# A nanobody against a bacterial peptidase C39-like protein

The target was a bacterial protein containing a peptidase C39-like domain, and the sequence used may be just one domain of it.

Target sequence: MLKKVINVPYIDQTKDWPTGCESVSAVMLLKYLGIDITVEEFVERHLERKPLFEKDGRLYGADPRKVFVGSPADENSMGCYAPVIRKALKGALCRAAECGTGLQGTVQDVWEPVDLTGVPVEVLLREYINNDMPVIFWASIDLKETYAGPEWIVADTGETFEWRSNEHCMLLVGYDEENYYFNDPWHNHGLIGYGRKLVEKRHAEQYEMAVSVRKERKEND

Starting nanobody, 124 residues: DVQLVESGGGLVQPGGSLRLSCAASGFTFDDYVISWFRQAPGKEREFIGAIRGSEDITYYAVSEKGRFTISRDNSKNTLYLQMNSLRPEDTAVYYCAARPIFPTPSQRPEYRYWGQGTLVTVSS

Predicted complex (target, then binder):
Amino acid sequence: MLKKVINVPYIDQTKDWPTGCESVSAVMLLKYLGIDITVEEFVERHLERKPLFEKDGRLYGADPRKVFVGSPADENSMGCYAPVIRKALKGALCRAAECGTGLQGTVQDVWEPVDLTGVPVEVLLREYINNDMPVIFWASIDLKETYAGPEWIVADTGETFEWRSNEHCMLLVGYDEENYYFNDPWHNHGLIGYGRKLVEKRHAEQYEMAVSVRKERKEND
Amino acid sequence: DVQLVESGGGLVQPGGSLRLSCAASGFTFDDYVISWFRQAPGKEREFIGAIRGSEDITYYAVSEKGRFTISRDNSKNTLYLQMNSLRPEDTAVYYCAARPIFPTPSQRPEYRYWGQGTLVTVSS
Repeated sequence: MLKKVINVPYIDQTKDWPTGCESVSAVMLLKYLGIDITVEEFVERHLERKPLFEKDGRLYGADPRKVFVGSPADENSMGCYAPVIRKALKGALCRAAECGTGLQGTVQDVWEPVDLTGVPVEVLLREYINNDMPVIFWASIDLKETYAGPEWIVADTGETFEWRSNEHCMLLVGYDEENYYFNDPWHNHGLIGYGRKLVEKRHAEQYEMAVSVRKERKEND
Repeated sequence: DVQLVESGGGLVQPGGSLRLSCAASGFTFDDYVISWFRQAPGKEREFIGAIRGSEDITYYAVSEKGRFTISRDNSKNTLYLQMNSLRPEDTAVYYCAARPIFPTPSQRPEYRYWGQGTLVTVSS
């Protein structure tokens, strides 16, 4: 029976990060890579965020593909999409490399972030999980359906954005023939298995959003 | 005004190589997954591989291990399919296609733009 599960330190979001599933999942990945960063440091230093606000009776906000809408520490906030986490990871990985340069100029940044949105889950398993690389992975809380949430006007485009409530982000760490395995930061779920078919459906309903890291491409060619 | 135009098809002997091109115009690669497909006579259309433009990620159908390579030239807005060790069963019309990464709720997650195709014949 083929089973693969990567051992990744677990972080729960419940106490301090009620809307911070993406950030908690990203920090679990960073800690797995040996980077000593807290969720607080990740959010404060690397996560761009803008609040929702009212003006003239209308709700305005940012595009969740560009910034986190709200704050991960605020239970009344929304969240962010994969490009935001890719950008935040770039900042965190660059800072980790700089802190390691106390050894004279020989530390090369091994990792760069990659936005894997739209990449089939089978490819994520083959190219990442099977190579001991976890994947930050969007789906839904307890794999239940999402539902219509708040709408707002994106201030810089004038277009309306409709948030999907009950969206969720976890760290994909493994699989077997029946399940995908996650470090799920929601409510002390810990390392948990969910059925493959349902995971794939909920992931597809979240644009197949995923983020991970790859070895930095060298500019020698 | 979105267009995809394939070129580079032709007749090649078994064991030979061929490079196909897909020239794109009228859209930003960063917002799309761009893929190669083929359709042999009497068969269903078959996925070959894809690239995520802005992330320079390539991936392939399992059946194409090691023989085909996808690449792109950002300055020319062009995608390539390098095919090596060609076999008669690789004879097909080859298509490039594009689908959005973040479709709107009214969009289908299907490939929205298709080229007209380029014929590759592998025969003695």

Numbering runs sequentially along each chain rather than following an antibody scheme. The site on the target ran from a strand (P113 to D115) through a loop (L116 to P120) into a helix bearing V123 and R126. It also included R86, R164, R214, R217 and a second helix and loop around A204 to M209. The nanobody met this surface mainly through CDR2 and CDR3. All structures and binding effects described here were computed, and none was measured.

## Trial 1: Y59->H

In the starting design, our first incumbent, Y59 of CDR2 lay against the target's V119, P120 and V123. For the Y59->H variant, binding was expected to be weaker than the incumbent's. No reliable pose emerged, but a smaller, more polar ring plausibly suited this hydrophobic patch less well.

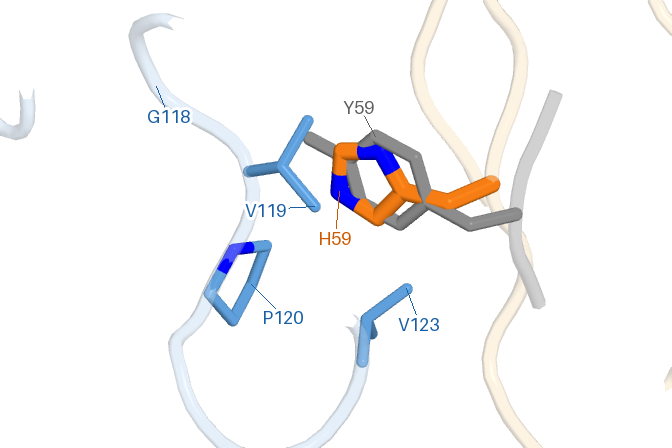
Y59->H beside target G118, V119, P120 and V123, with the old side chain gray, the new one orange and target residues blue. Only one of the repeated predictions is pictured each time, with dashes for its possible hydrogen bonds; only those that persist from model to model count as bonds in the text.

## Trial 2: R52->N and I57->N

The binder's R52 formed a salt bridge with target D115 and hydrogen bonds to the backbone of D115 and T117, while I57 rested on target V114 and L116. With both replaced by asparagine, the modeled binder appeared to underperform the incumbent. Its placement was uncertain. Asparagine lacks both arginine's charge and isoleucine's hydrophobicity, so either mutation could have been responsible.

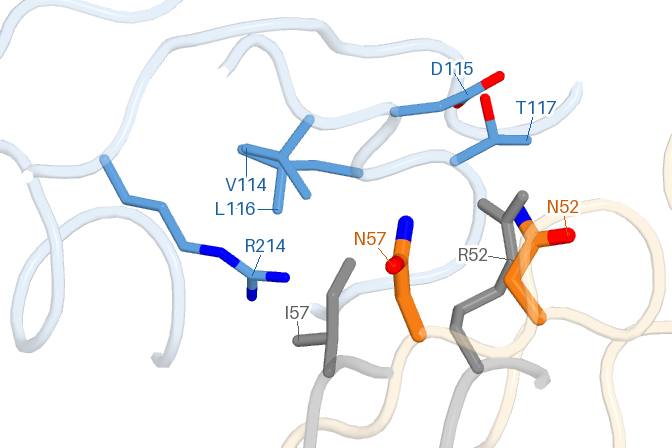
R52->N and I57->N near target V114, D115, L116 and T117.

## Trial 3: E55->R and I57->V

The binder's E55 lay against target R86, V114 and D115, pairing its charge with R86, while I57 covered target V114 and L116. With E55->R and I57->V made, recognition of the target was predicted to deteriorate. There was no dependable pose to inspect. Repulsion from target R86 was a reasonable suspect, though the shortening at 57 could also have contributed.

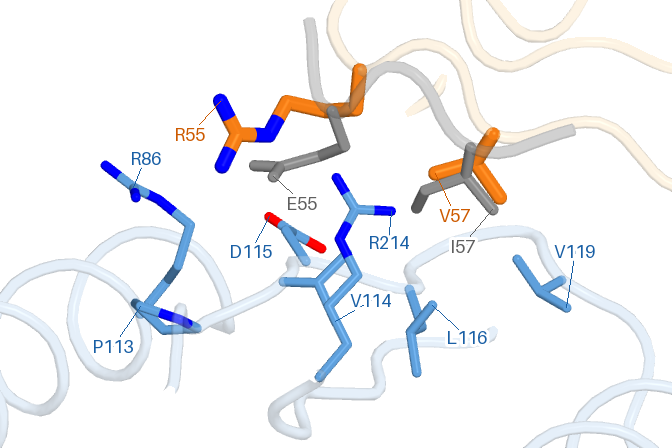
E55->R and I57->V with target R86, V114, D115 and L116.

## Trial 4: E55->D and Y59->S

These mutations shortened the acid that paired with target R86 and removed the ring lying on target V119, P120 and V123. The variant's computed affinity was lower than the incumbent's. The complex could not be modeled with confidence, and lost reach and lost hydrophobic surface both remained possible explanations.

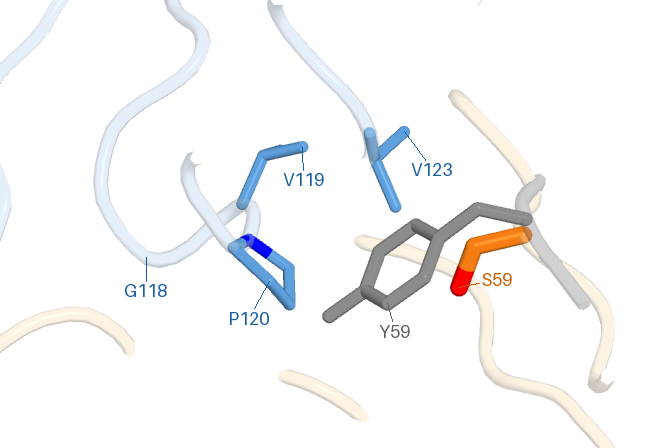
Y59->S near target V119, P120 and V123, with the variant laid onto the earlier design's pose.

## Trial 5: Y59->T

Here a small, branched threonine replaced the tyrosine facing target V119, P120 and V123. The variant's engagement with the target was predicted to fade, leaving the starting design as incumbent. Without a trustworthy pose, I could only infer that threonine was too short to cover the patch.

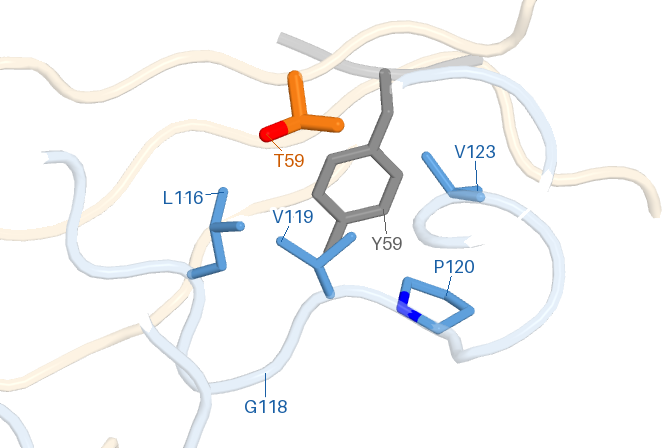
Y59->T among target L116, V119, P120 and V123.

## Trial 6: Y59->F

This mutation took the hydroxyl off the ring that contacted target V119, P120 and V123. Predicted affinity improved, and Y59->F was carried forward. Phenylalanine kept the same packing partners, and the binder's E55 gained a hydrogen bond to the backbone of target D115. Taken with the earlier substitutions, this suggested that the patch preferred a large, nonpolar ring.

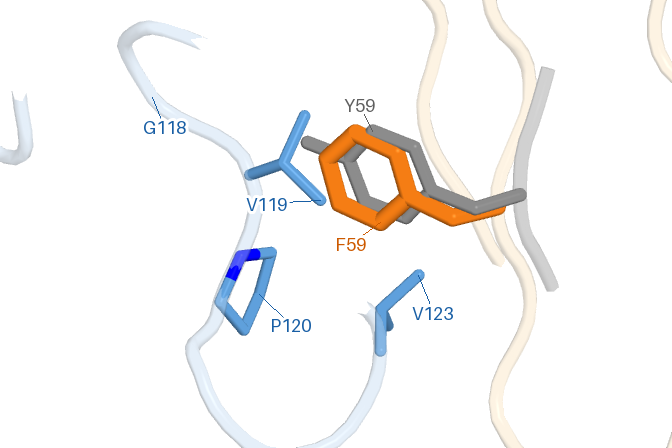
Y59->F against target V119, P120 and V123.

## Trial 7: I101->M

In CDR3, I101 leaned on target T117. For the I101->M variant, binding was expected to be far weaker than the incumbent's. No convincing pose was obtained, so contacts could not explain the size of the drop. A longer, more flexible side chain may have supported the loop less well than a branched one.

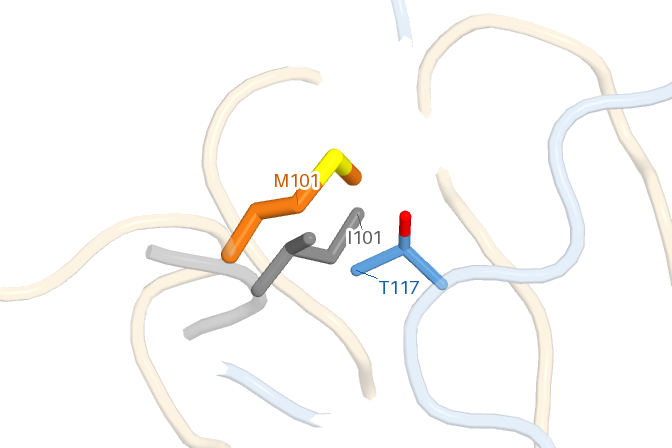
I101->M next to target T117.

## Trial 8: E55->H

The binder's E55 formed a salt bridge with target R86 and packed against V114 and D115, despite sharing D115's charge. With histidine in place, the binder was predicted to underperform the incumbent. H55 still touched target R86 and D115 and hydrogen-bonded to R86, but the salt bridge, the V114 contact and the backbone-mediated bonds with target D115 and R214 were gone. A neutral hydrogen bond apparently could not replace them.

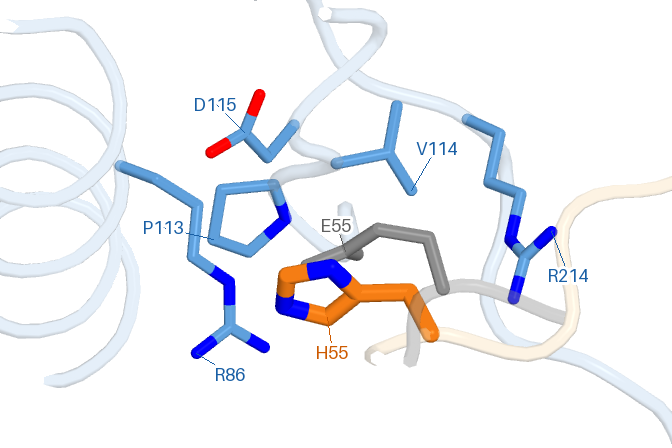
E55->H with target R86, V114, D115 and R214.

## Trial 9: I101->L and S106->G

The binder's I101 rested on target T117, whereas S106 had no consistent partner. With leucine and glycine substituted, recognition was predicted to improve, and both mutations were kept. L101 only grazed target T117 and Y207, as G106 did R164 and E205. Their neighbors gained more: P105 settled on target R164, P109 settled on target Y207, and R99 bonded to that tyrosine's backbone. CDR3 seemed to have reseated itself, though neither mutation could be credited alone.

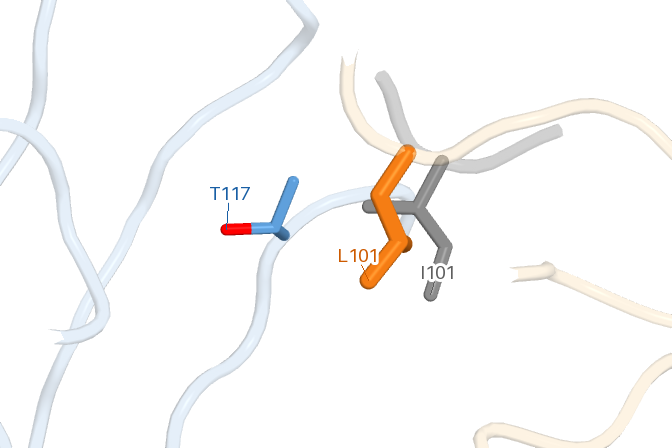
I101->L beside target T117.

## Trial 10: P103->M and P105->Y

Two CDR3 prolines were replaced, P103 lying on target Y207 and P105 on target R164. The variant's modeled affinity was lower than the incumbent's. M103 merely brushed target Y207, and Y105 brushed E162 and Y207. The binder's R99 switched its backbone partner from target Y207 to G118, and framework K65 lost a salt bridge with target E127. Looser packing probably mattered, but this trial could not separate the two mutations.

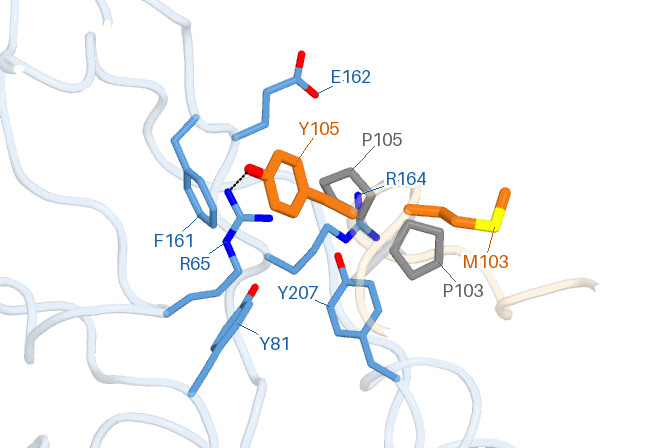
P103->M and P105->Y near target E162, R164 and Y207.

## Trial 11: P103->M

This time only the P103 resting on target Y207 became methionine. Engagement with the target was predicted to intensify, and this variant became the incumbent. The contacts did not explain why: M103 hardly reached target Y207, and the binder's K65 again lost its bridge to target E127. Removing the proline may have relaxed the loop. The comparison also implicated P105->Y in the previous result.

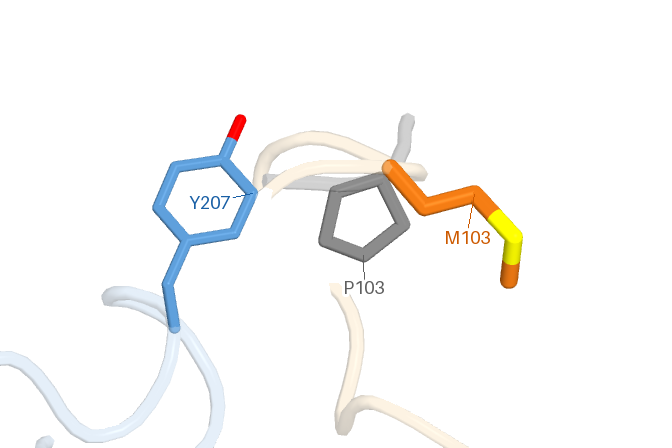
P103->M alongside target Y207.

## Trial 12: R99->K and Q107->K

The binder's R99 paired with target E208 and bonded to the Y207 backbone, while Q107 skimmed target A204 and E205. With lysine at both positions, computed affinity improved, and the pair was retained. K99 kept the salt bridge and bonded to the backbone of target G118, while K107 remained peripheral. The binder's L101 and F102 now packed against target T117, and V62 against target R126. Lysine may have fitted better at 99, or the added charge near target E205 may have helped.

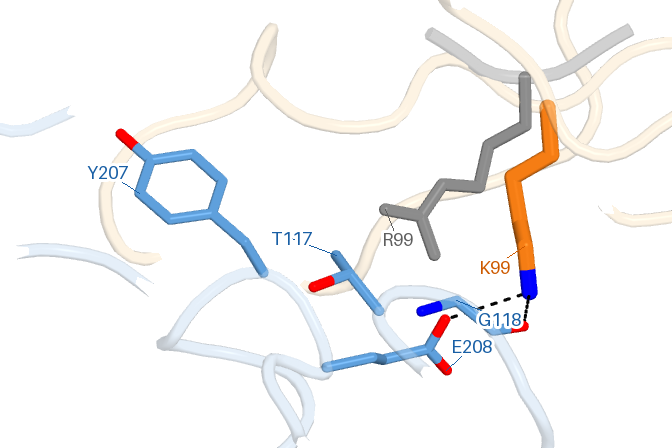
R99->K with target T117, G118, Y207 and E208.

## Trial 13: R52->N and G106->W

The binder's R52 held target D115 and the T117 backbone, and G106 now shared a main-chain hydrogen bond with target E205. For the double mutant, binding was expected to be far weaker than the incumbent's. It could not be placed reliably. Asparagine would have forfeited the salt bridge, and tryptophan may have crowded the loop or changed its conformation.

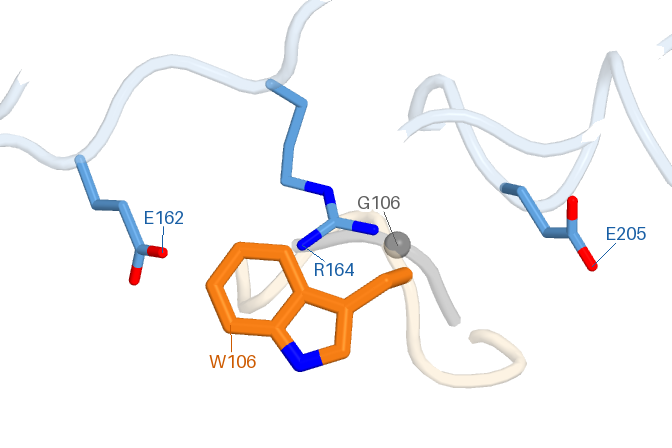
G106->W near target E162, R164 and E205.

## Trial 14: F59->I

The binder's F59 spanned target V119, P120 and V123. With isoleucine in place, the modeled binder appeared to fall far short of the incumbent. I59 touched target L116 and V119 but left P120 and V123, and the binder's E55 came away from target V114. Hydrophobicity alone seemed insufficient without the ring's reach and flat face.

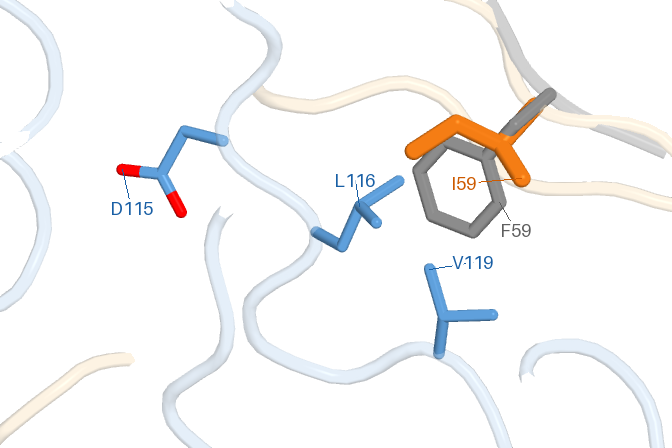
F59->I with target D115, L116 and V119, the old binder laid onto the new pose.

## Trial 15: P105->Y

The binder's P105, which sat against target R164, was now changed by itself. With tyrosine there, recognition was predicted to deteriorate sharply. Yet Y105 packed against target R164, Q206 and Y207 and hydrogen-bonded to Q206, so the contacts offered no explanation. Proline's compactness or its restraint of the backbone may have been worth more than these additions.

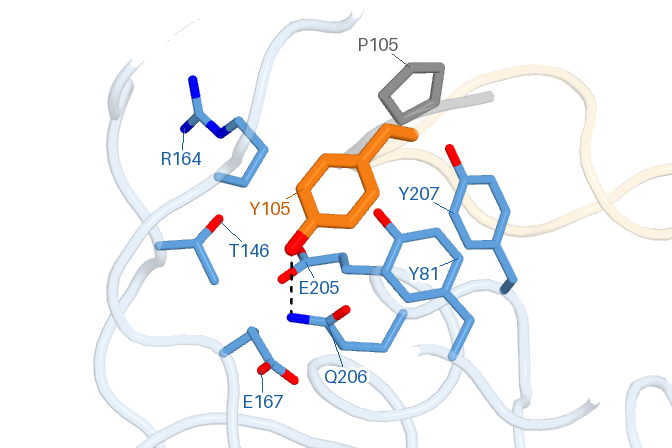
P105->Y among target R164, Q206 and Y207.

## Trial 16: E55->D

This mutation kept the charge but removed one methylene from the glutamate that reached target R86, V114 and D115. The variant's predicted affinity was lower than the incumbent's. D55 made no lasting contact. Although the binder's R52 gained packing on target D115, V33 lost target G118 and F59 lost target V123. The acid apparently needed glutamate's length to reach its partner.

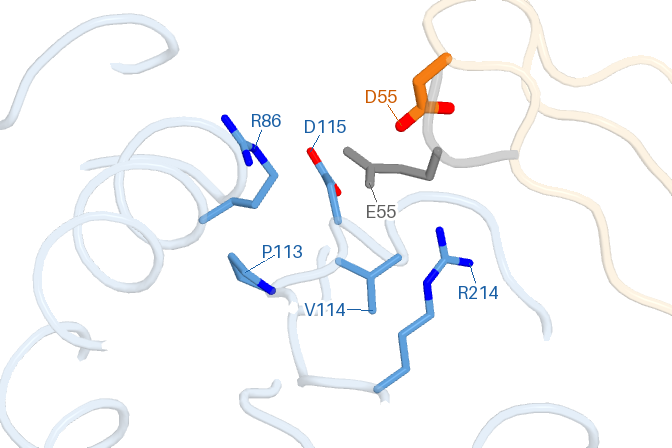
E55->D near target R86, V114, D115 and R214.

## Trial 17: P105->L and P109->Y

The binder's P105 contacted target R164, and P109 nestled against target A204, Y207 and E208. With leucine and tyrosine substituted, engagement was predicted to fade markedly, and the incumbent stood. No well-defined pose resulted. Larger side chains or a less restrained backbone could have unsettled CDR3 at either position.

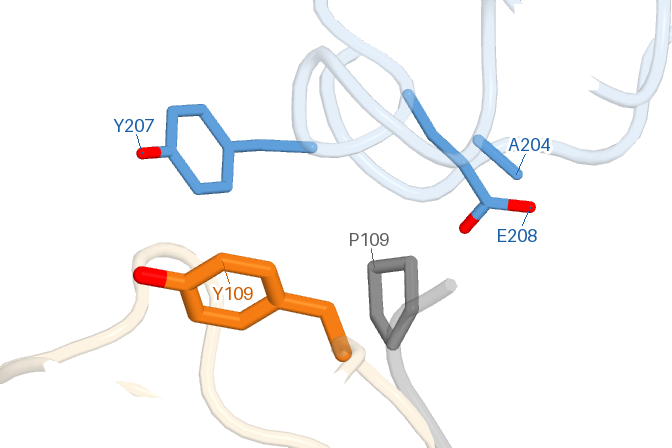
P109->Y beside target A204, Y207 and E208.

## The best design and what the target favored

The best design came from trial 12 and carried Y59->F, R99->K, I101->L, P103->M, S106->G and Q107->K. It was predicted to bind far better than the start, with a confidently modeled interface.

Final sequence: DVQLVESGGGLVQPGGSLRLSCAASGFTFDDYVISWFRQAPGKEREFIGAIRGSEDITFYAVSEKGRFTISRDNSKNTLYLQMNSLRPEDTAVYYCAAKPLFMTPGKRPEYRYWGQGTLVTVSS

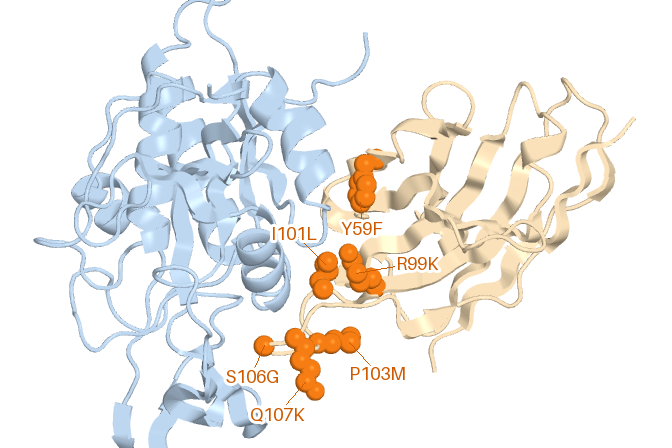
The final complex, with the target pale blue, the binder pale orange and side chains that differ from the start as orange spheres.

In CDR2, the predictions favored a nonpolar aromatic ring at 59 over target V119, P120 and V123, and a full-length glutamate at 55 for target R86. The best design also paired R52 with target D115, D56 with target R217, and I57 with target V114, although none of these three was tested alone.

In CDR3, they favored a positive charge at 99 facing target E208, a branched hydrophobic residue at 101 on target T117, and methionine over proline at 103. F102, never varied, packed broadly against target R65, Y81, P83, T117, Y207 and M209. The compact P105, G106 and P109 lay along target R164 and the stretch from A204 to E208, with only P105 supported by a single mutation.

The predictions argued against small, polar or aliphatic residues at 59, a shortened or non-acidic side chain at 55, methionine at 101 and tyrosine at 105. Less certainly, since the mutations came in pairs, they also disfavored asparagine at 52 or 57 and bulky aromatics at 106 or 109.